Scientist: The target is a DUF3284 domain-containing protein from Streptococcus: MEVIVSKTTHLSPETLFAVLKKSLKEDYIANTQQNLADSDVKEGLTFVKNYGKNHQNSVRVLVSSFVENHRYEALFSSNRGSQVILYELTSLGDGKTMLRLKQETIPASFVQNLNDYLMSFLFKKSLKRQLSAQLTALINAAS

The starting nanobody is: EVQLVESGGGLVQAGGSLRLSCVASGIDFGSAGLAWYRQPPGNERDWVATILGSIIRYADSVKGRFTVSRDNAKNTLYLQMNSLEPEDTATYYCWDWTRDIWGQGTLVTVSS

Predicted structure:
Amino acid sequence: MEVIVSKTTHLSPETLFAVLKKSLKEDYIANTQQNLADSDVKEGLTFVKNYGKNHQNSVRVLVSSFVENHRYEALFSSNRGSQVILYELTSLGDGKTMLRLKQETIPASFVQNLNDYLMSFLFKKSLKRQLSAQLTALINAAS
Amino acid sequence: EVQLVESGGGLVQAGGSLRLSCVASGIDFGSAGLAWYRQPPGNERDWVATILGSIIRYADSVKGRFTVSRDNAKNTLYLQMNSLEPEDTATYYCWDWTRDIWGQGTLVTVSS
Repeated sequence: MEVIVSKTTHLSPETLFAVLKKSLKEDYIANTQQNLADSDVKEGLTFVKNYGKNHQNSVRVLVSSFVENHRYEALFSSNRGSQVILYELTSLGDGKTMLRLKQETIPASFVQNLNDYLMSFLFKKSLKRQLSAQLTALINAAS
Repeated sequence: EVQLVESGGGLVQAGGSLRLSCVASGIDFGSAGLAWYRQPPGNERDWVATILGSIIRYADSVKGRFTVSRDNAKNTLYLQMNSLEPEDTATYYCWDWTRDIWGQGTLVTVSS
């Protein structure tokens, strides 16, 4: 299942991307207890995020694209399936930037895939709203 | 005992080709996320490629020259390396990303 949302803003690609980069660094530090040098924020960066009450759930993160001020893509793998998250920033002229967010979800099993298919139009509509809210939050954090 | 064993490394002239293999034993790869990393002499380990279900991604430095694939019947991950350059000289590691299991590596040397 793939969902794409976009918003236009007067914030520069540099300002918006700085928030994405900061968020990635904070995630890395919070989950590894290690500092992350700017030069290490690049494609191939990988770490584990643990969550839940006793850290019983985990997601493995791999940054598959990191092009300064333009593109950030990460892969997420868990026992429940995998996701691809892609942010793209495009200058439109007029001092405007298009901020695009794409999420692709891949279920872990055939049975899980069938359930996702039967619910997909409801989940897709709800997910679009959630991703649009994430873009609004990113713009607000950058302001 | 779970092991990943890389093979197919060696010495090759610039412009040449090699195919690396990574065979798993003690587990089946199944739908696991798999990756290739490489460590140039005296340097840090760098990401090369990842395969995760139907998703395939490459580092910018190898796009168009390297192709990752898997054969689940043989429990094997492959890396086809074409148009090799001296900068591709490294020890290449296979990684089962889902289980966090690394192979021991295979050395590739590309001479000019």

Colleague: All structures and binding outcomes here are computed predictions, not measurements.

Scientist: Numbering each chain sequentially, what does A59Y do? The binder's Ala59, in CDR2, only grazes target Glu43.

Colleague: It is predicted to be very damaging, so the starting nanobody remains the template, our best design so far. Tyr59 lies against Glu43, and binder Thr50 meets target Leu62. These added contacts don't explain the loss.

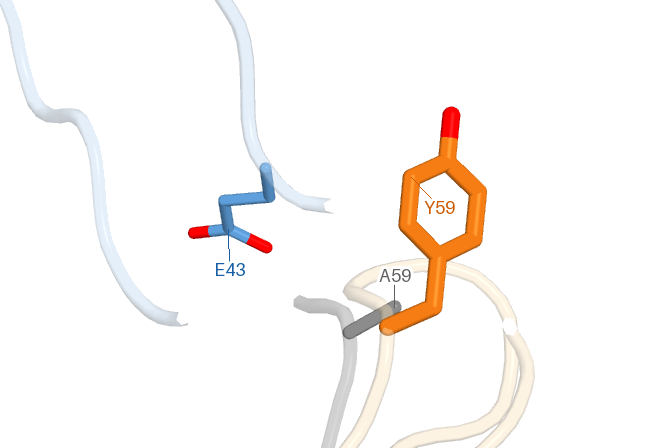
A59Y beside target Glu43, with the old side chain gray, the new one orange and target residues blue. Throughout, dashed lines are the polar contacts of just the one model drawn; the text counts only contacts that most of the models share.

Scientist: And S54F, where CDR2's Ser54 has no lasting contact?

Colleague: It is predicted to be neutral and isn't kept. The ring reaches target Glu104, but a carboxylate probably offers it little.

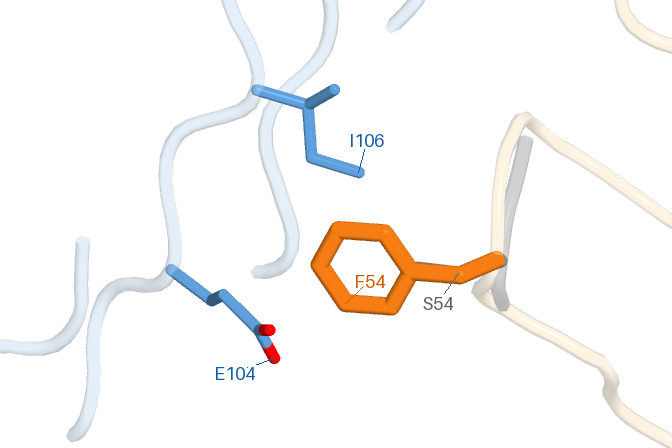
S54F near target Glu104 and Ile106.

Scientist: In CDR3, Asp100 rests against target Arg60 in a salt bridge. What about D100H?

Colleague: It underperforms the template in silico. His100 hardly reaches Arg60, though binder Thr50 gains target Leu62. A mostly uncharged histidine probably gives up the attraction without adequate compensation.

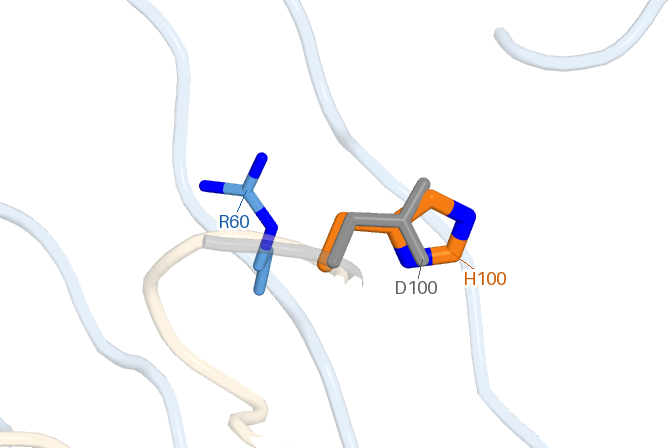
D100H beside target Arg60.

Scientist: How does R57F/W95N fare? CDR2's Arg57 touches target Ser64 and forms a salt bridge with Glu73, while CDR3's Trp95 touches target Thr46.

Colleague: It is far less likely to bind, by the model, and has no reliable predicted placement. Losing either the charge pair or the broad tryptophan surface could be responsible.

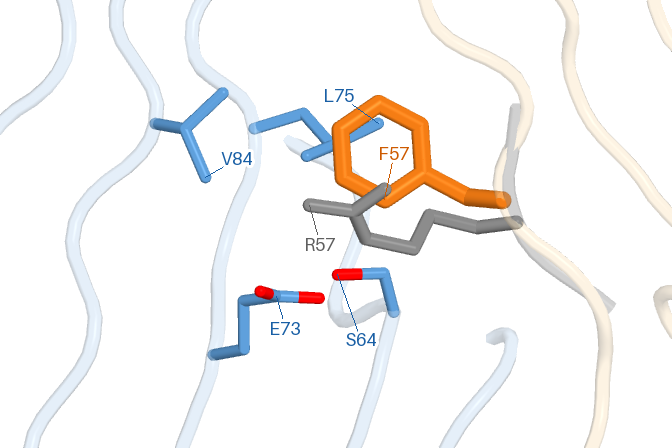
R57F with target Ser64, Glu73, Leu75 and Val84.

Scientist: What about W97F/T98N in CDR3? Both old residues make backbone hydrogen bonds to target Arg60, and Trp97 lies across target Arg60, Val61, Leu62, Leu75 and Ser77.

Colleague: This design is predicted to bind more tightly and becomes the template. Phe97 keeps the backbone bond and touches Arg60 and Ser77, while Asn98 hydrogen-bonds to Ser77. Binder Trp95 now meets Arg60, and binder Asp100 retains only its salt bridge. The smaller ring may fit more easily, or the amide may suit the serine hydroxyl; neither substitution is isolated.

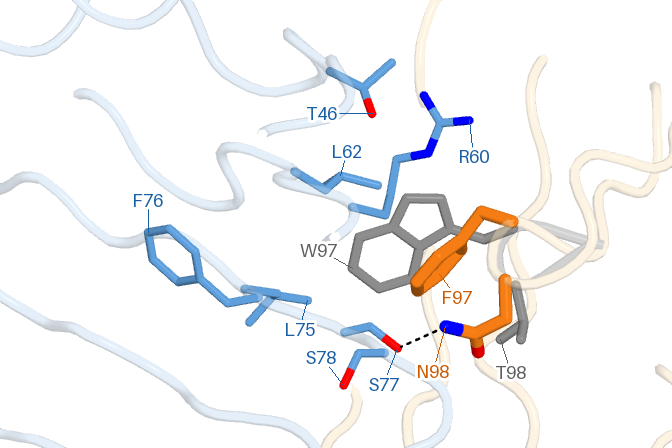
W97F/T98N with target Arg60, Leu62, Leu75 and Ser77.

Scientist: What does R57Y do, replacing the arginine at target Ser64 and Glu73?

Colleague: It is predicted to be strongly deleterious, leaving the binding geometry uncertain. This single substitution shows that Arg57 matters to the model, probably because tyrosine cannot supply a positive charge for Glu73.

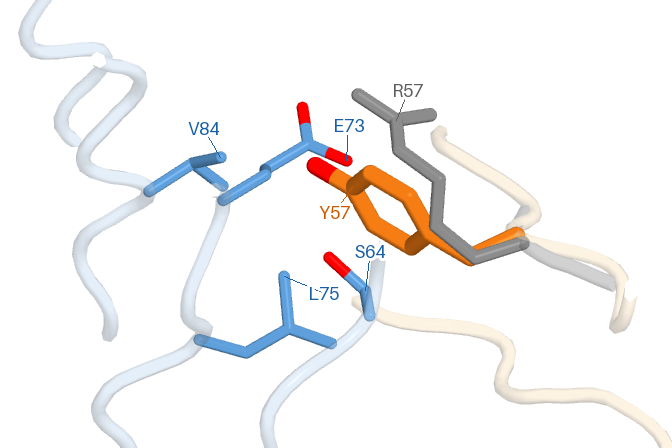
R57Y near target Ser64 and Glu73.

Scientist: And R57I/A59S, changing that arginine along with the alanine that skims target Glu43?

Colleague: Predicted binding is much weaker, with no dependable arrangement of the complex. Short, uncharged isoleucine cannot form the salt bridge, a plausible cause, although Ser59 may contribute.

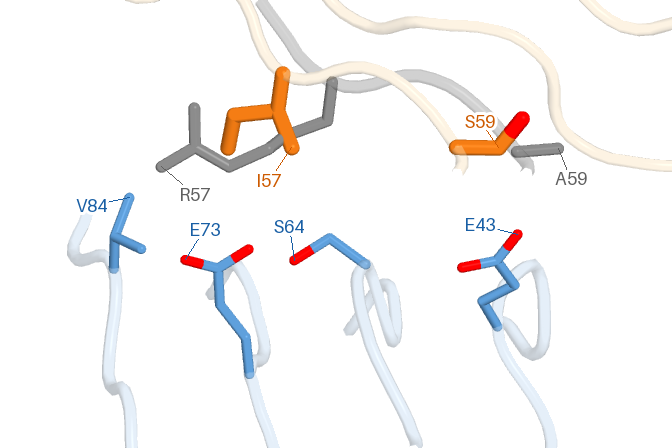
R57I/A59S with target Glu43, Ser64 and Glu73.

Scientist: CDR1's Ser31 brushes target Ala108, and CDR2's Leu52 sits against target Leu75, Ser77 and Ser82. How does S31G/L52F do?

Colleague: It underperforms badly in silico. Gly31 grazes target Pro107 and Ala108, while Phe52 keeps leucine's partners and adds target Val84 and Ile106. The contacts don't explain the drop, though ring bulk or glycine's flexibility might.

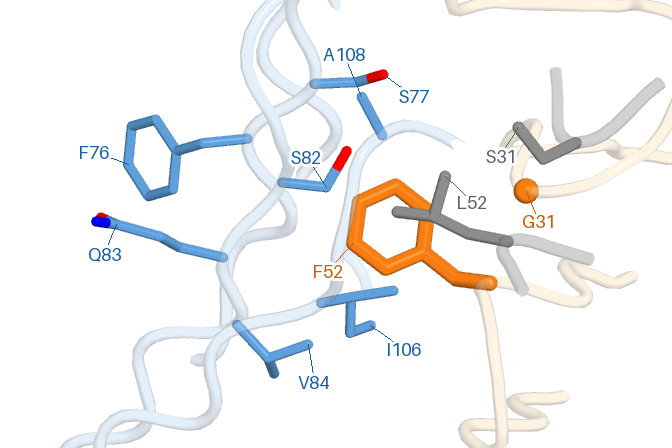
S31G/L52F with target Ser77, Ser82, Val84, Ile106 and Ala108.

Scientist: What about D100F, at the aspartate paired with target Arg60?

Colleague: It is predicted to be highly damaging. Phe100 spreads over target Thr46, Phe47, Val48 and Arg60, and binder Asp46 pairs with target Lys42. However, binder Trp95 loses Thr46 and Arg60, and binder Phe97 loses its backbone bond. Beyond removing a charge, the ring seems to unseat its CDR3 neighbours.

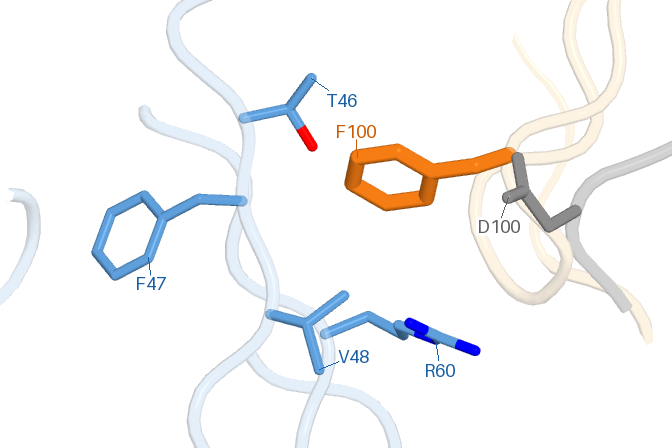
D100F with target Thr46, Phe47, Val48 and Arg60.

Scientist: And L52F/N98G? Leu52 touches target Leu75, Ser77 and Ser82, and Asn98 hydrogen-bonds to that same Ser77.

Colleague: By the model, binding is much less likely, and no clear docking emerges. Glycine removes the amide, and both designs with Phe52 do poorly, but neither tests the ring alone.

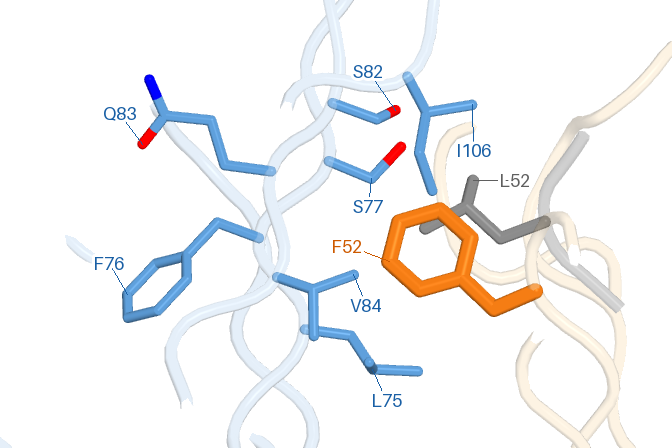
L52F near target Leu75, Ser77 and Ser82.

Scientist: CDR2's Ile55 lies against target Val84 and Ile106. What happens with I55R?

Colleague: It is predicted to bind far more weakly. Arg55 forms salt bridges with target Glu73 and Glu104, but loses Ile106 and approaches the target's positive Lys102. Framework Trp47 also loses target Leu62 and Ser64. Repulsion and lost nonpolar contact may outweigh the new charge pairs.

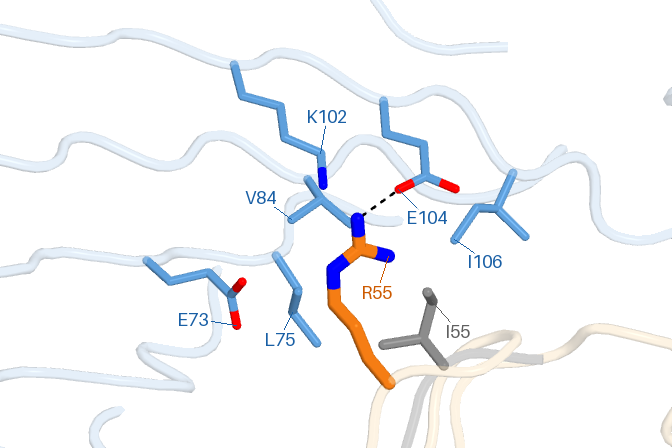
I55R with target Glu73, Val84, Lys102, Glu104 and Ile106.

Scientist: How about I55V/R57P, changing that isoleucine and the arginine paired with target Glu73?

Colleague: The pair is predicted to be severely deleterious, and its contacts cannot be assigned with confidence. Proline removes the charge and may distort the backbone; valine's own effect is unknown.

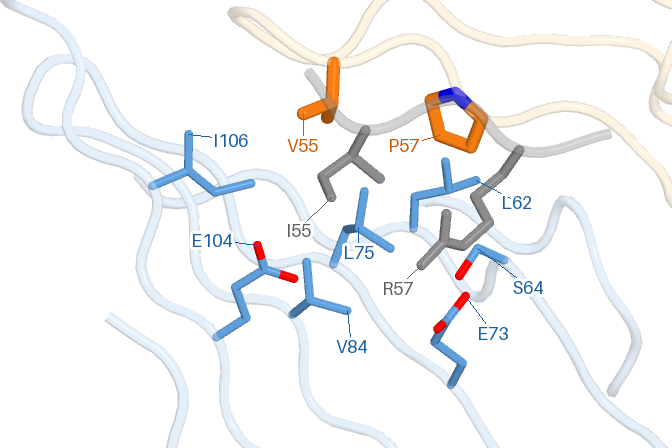
I55V/R57P with target Ser64, Glu73, Val84 and Ile106.

Scientist: And F97I/D100S? Phe97 touches target Arg60 and Ser77, and Asp100 pairs with that arginine.

Colleague: It is predicted to be tolerated, about level with the template, which stays. Ile97 keeps its contact and backbone bond with Arg60, which Ser100 scarcely reaches. Binder Asn98 gains a hydrogen bond to Ser77's backbone, and framework Glu44 no longer sits near the target's like-charged Asp40. These shifts may offset the lost salt bridge.

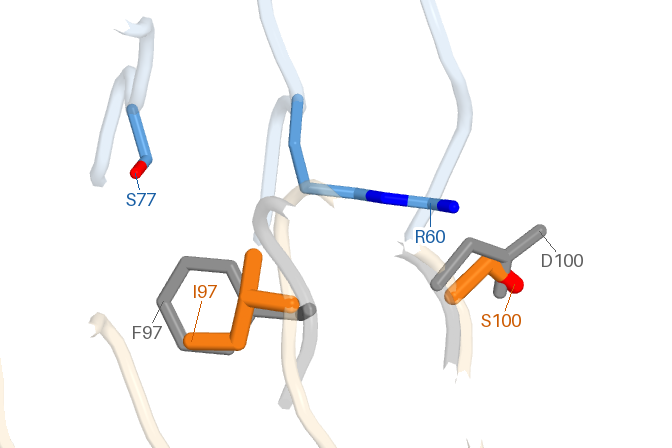
F97I/D100S with target Arg60 and Ser77.

Scientist: What of L52I/R57H, at the leucine touching target Leu75, Ser77 and Ser82 and the arginine touching target Ser64 and Glu73?

Colleague: It greatly underperforms in silico, without a trustworthy bound structure. Histidine is shorter than arginine and mostly neutral, so it probably serves Glu73 poorly. Isoleucine's different branching could also matter.

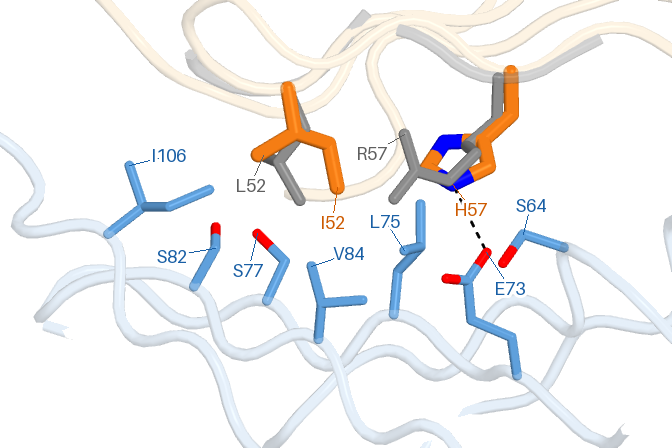
L52I/R57H with target Ser64, Glu73, Leu75, Ser77 and Ser82.

Scientist: And A59Y/N98F, where alanine grazes target Glu43 and asparagine bonds to target Ser77?

Colleague: The model finds it far less likely to bind and cannot place it reliably. A59Y is already unfavorable alone in the starting nanobody, and phenylalanine cannot replace the amide's hydrogen bond, so both may contribute.

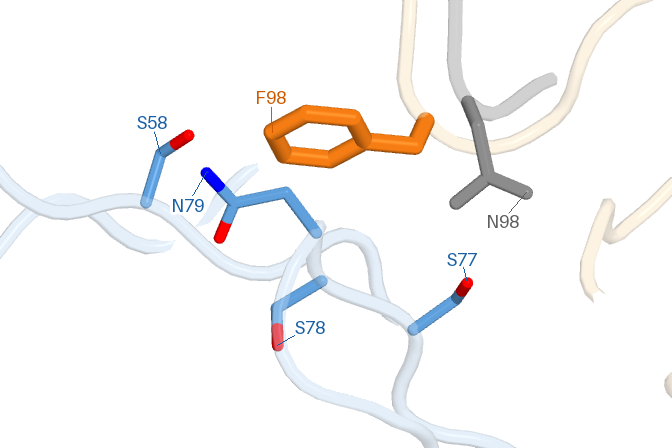
N98F near target Ser58, Ser77, Ser78 and Asn79.

Scientist: What does F97M do, replacing the ring against target Arg60 and Ser77?

Colleague: It is predicted to be advantageous and joins the template. Met97 keeps the backbone bond and contact with Arg60, and touches target Leu62 instead of Ser77. A flexible, nonpolar chain may fit better between leucine and the arginine's hydrocarbon stem.

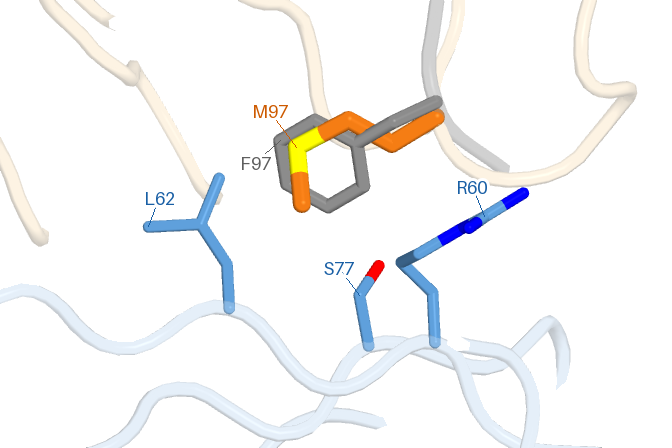
F97M with target Arg60, Leu62 and Ser77.

Scientist: And L52V/N98E? Leu52 now touches target Ser77 and Ser82, and Asn98 still bonds to Ser77.

Colleague: It is predicted to bind more weakly. Val52 only brushes target Leu75 and Ser82, while Glu98 loses the hydrogen bond and skims target Asn79. Valine may be too short, and glutamate lacks the amide's hydrogen-bond donor, but their effects can't be separated.

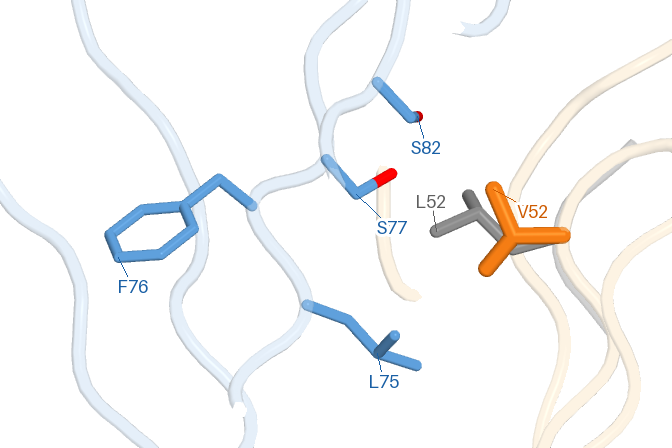
L52V with target Leu75, Ser77 and Ser82.

Scientist: Which design is best overall?

Colleague: The one carrying W97M/T98N, which far outperforms the starting nanobody in silico and has a confidently predicted interface: EVQLVESGGGLVQAGGSLRLSCVASGIDFGSAGLAWYRQPPGNERDWVATILGSIIRYADSVKGRFTVSRDNAKNTLYLQMNSLEPEDTATYYCWDMNRDIWGQGTLVTVSS

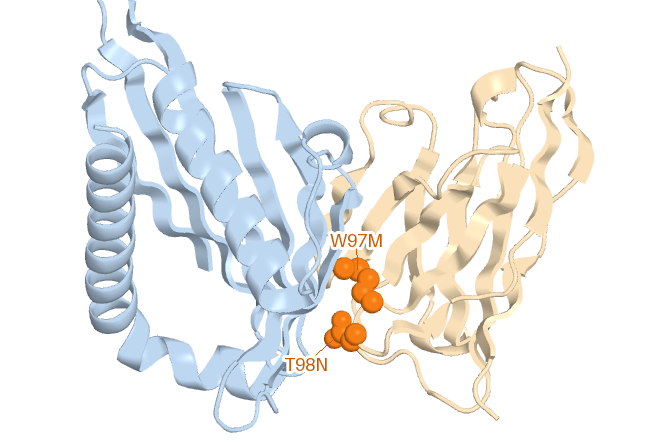
The final complex, with the target pale blue, the binder pale orange and the W97M/T98N side chains as orange spheres.

Scientist: So what does this target want from a binder?

Colleague: In CDR2, the predictions favor Arg57 opposite target Glu73; every design replacing it fares far worse. They also favor medium-sized aliphatic side chains, with Leu52 against target Ser77 and Ser82, and Ile55 against target Val84 and Ile106.

In CDR3, they favor flexible, nonpolar Met97 against target Arg60 and Leu62, alongside an amide at 98 that bonds to target Ser77. Binder Trp95 covers target Thr46 and Arg60, and binder Asp100 pairs with that arginine, though serine is tolerated there together with Ile97. Framework Tyr37 and Trp47 and binder Asp60 engage the region around target Glu43 and Gly44, but no substitution tests them.

The predictions argue against tyrosine at binder position 59, arginine at 55, histidine or phenylalanine at 100 and, less certainly, phenylalanine at 52. Extra contacts from a larger side chain do not by themselves mean tighter predicted binding.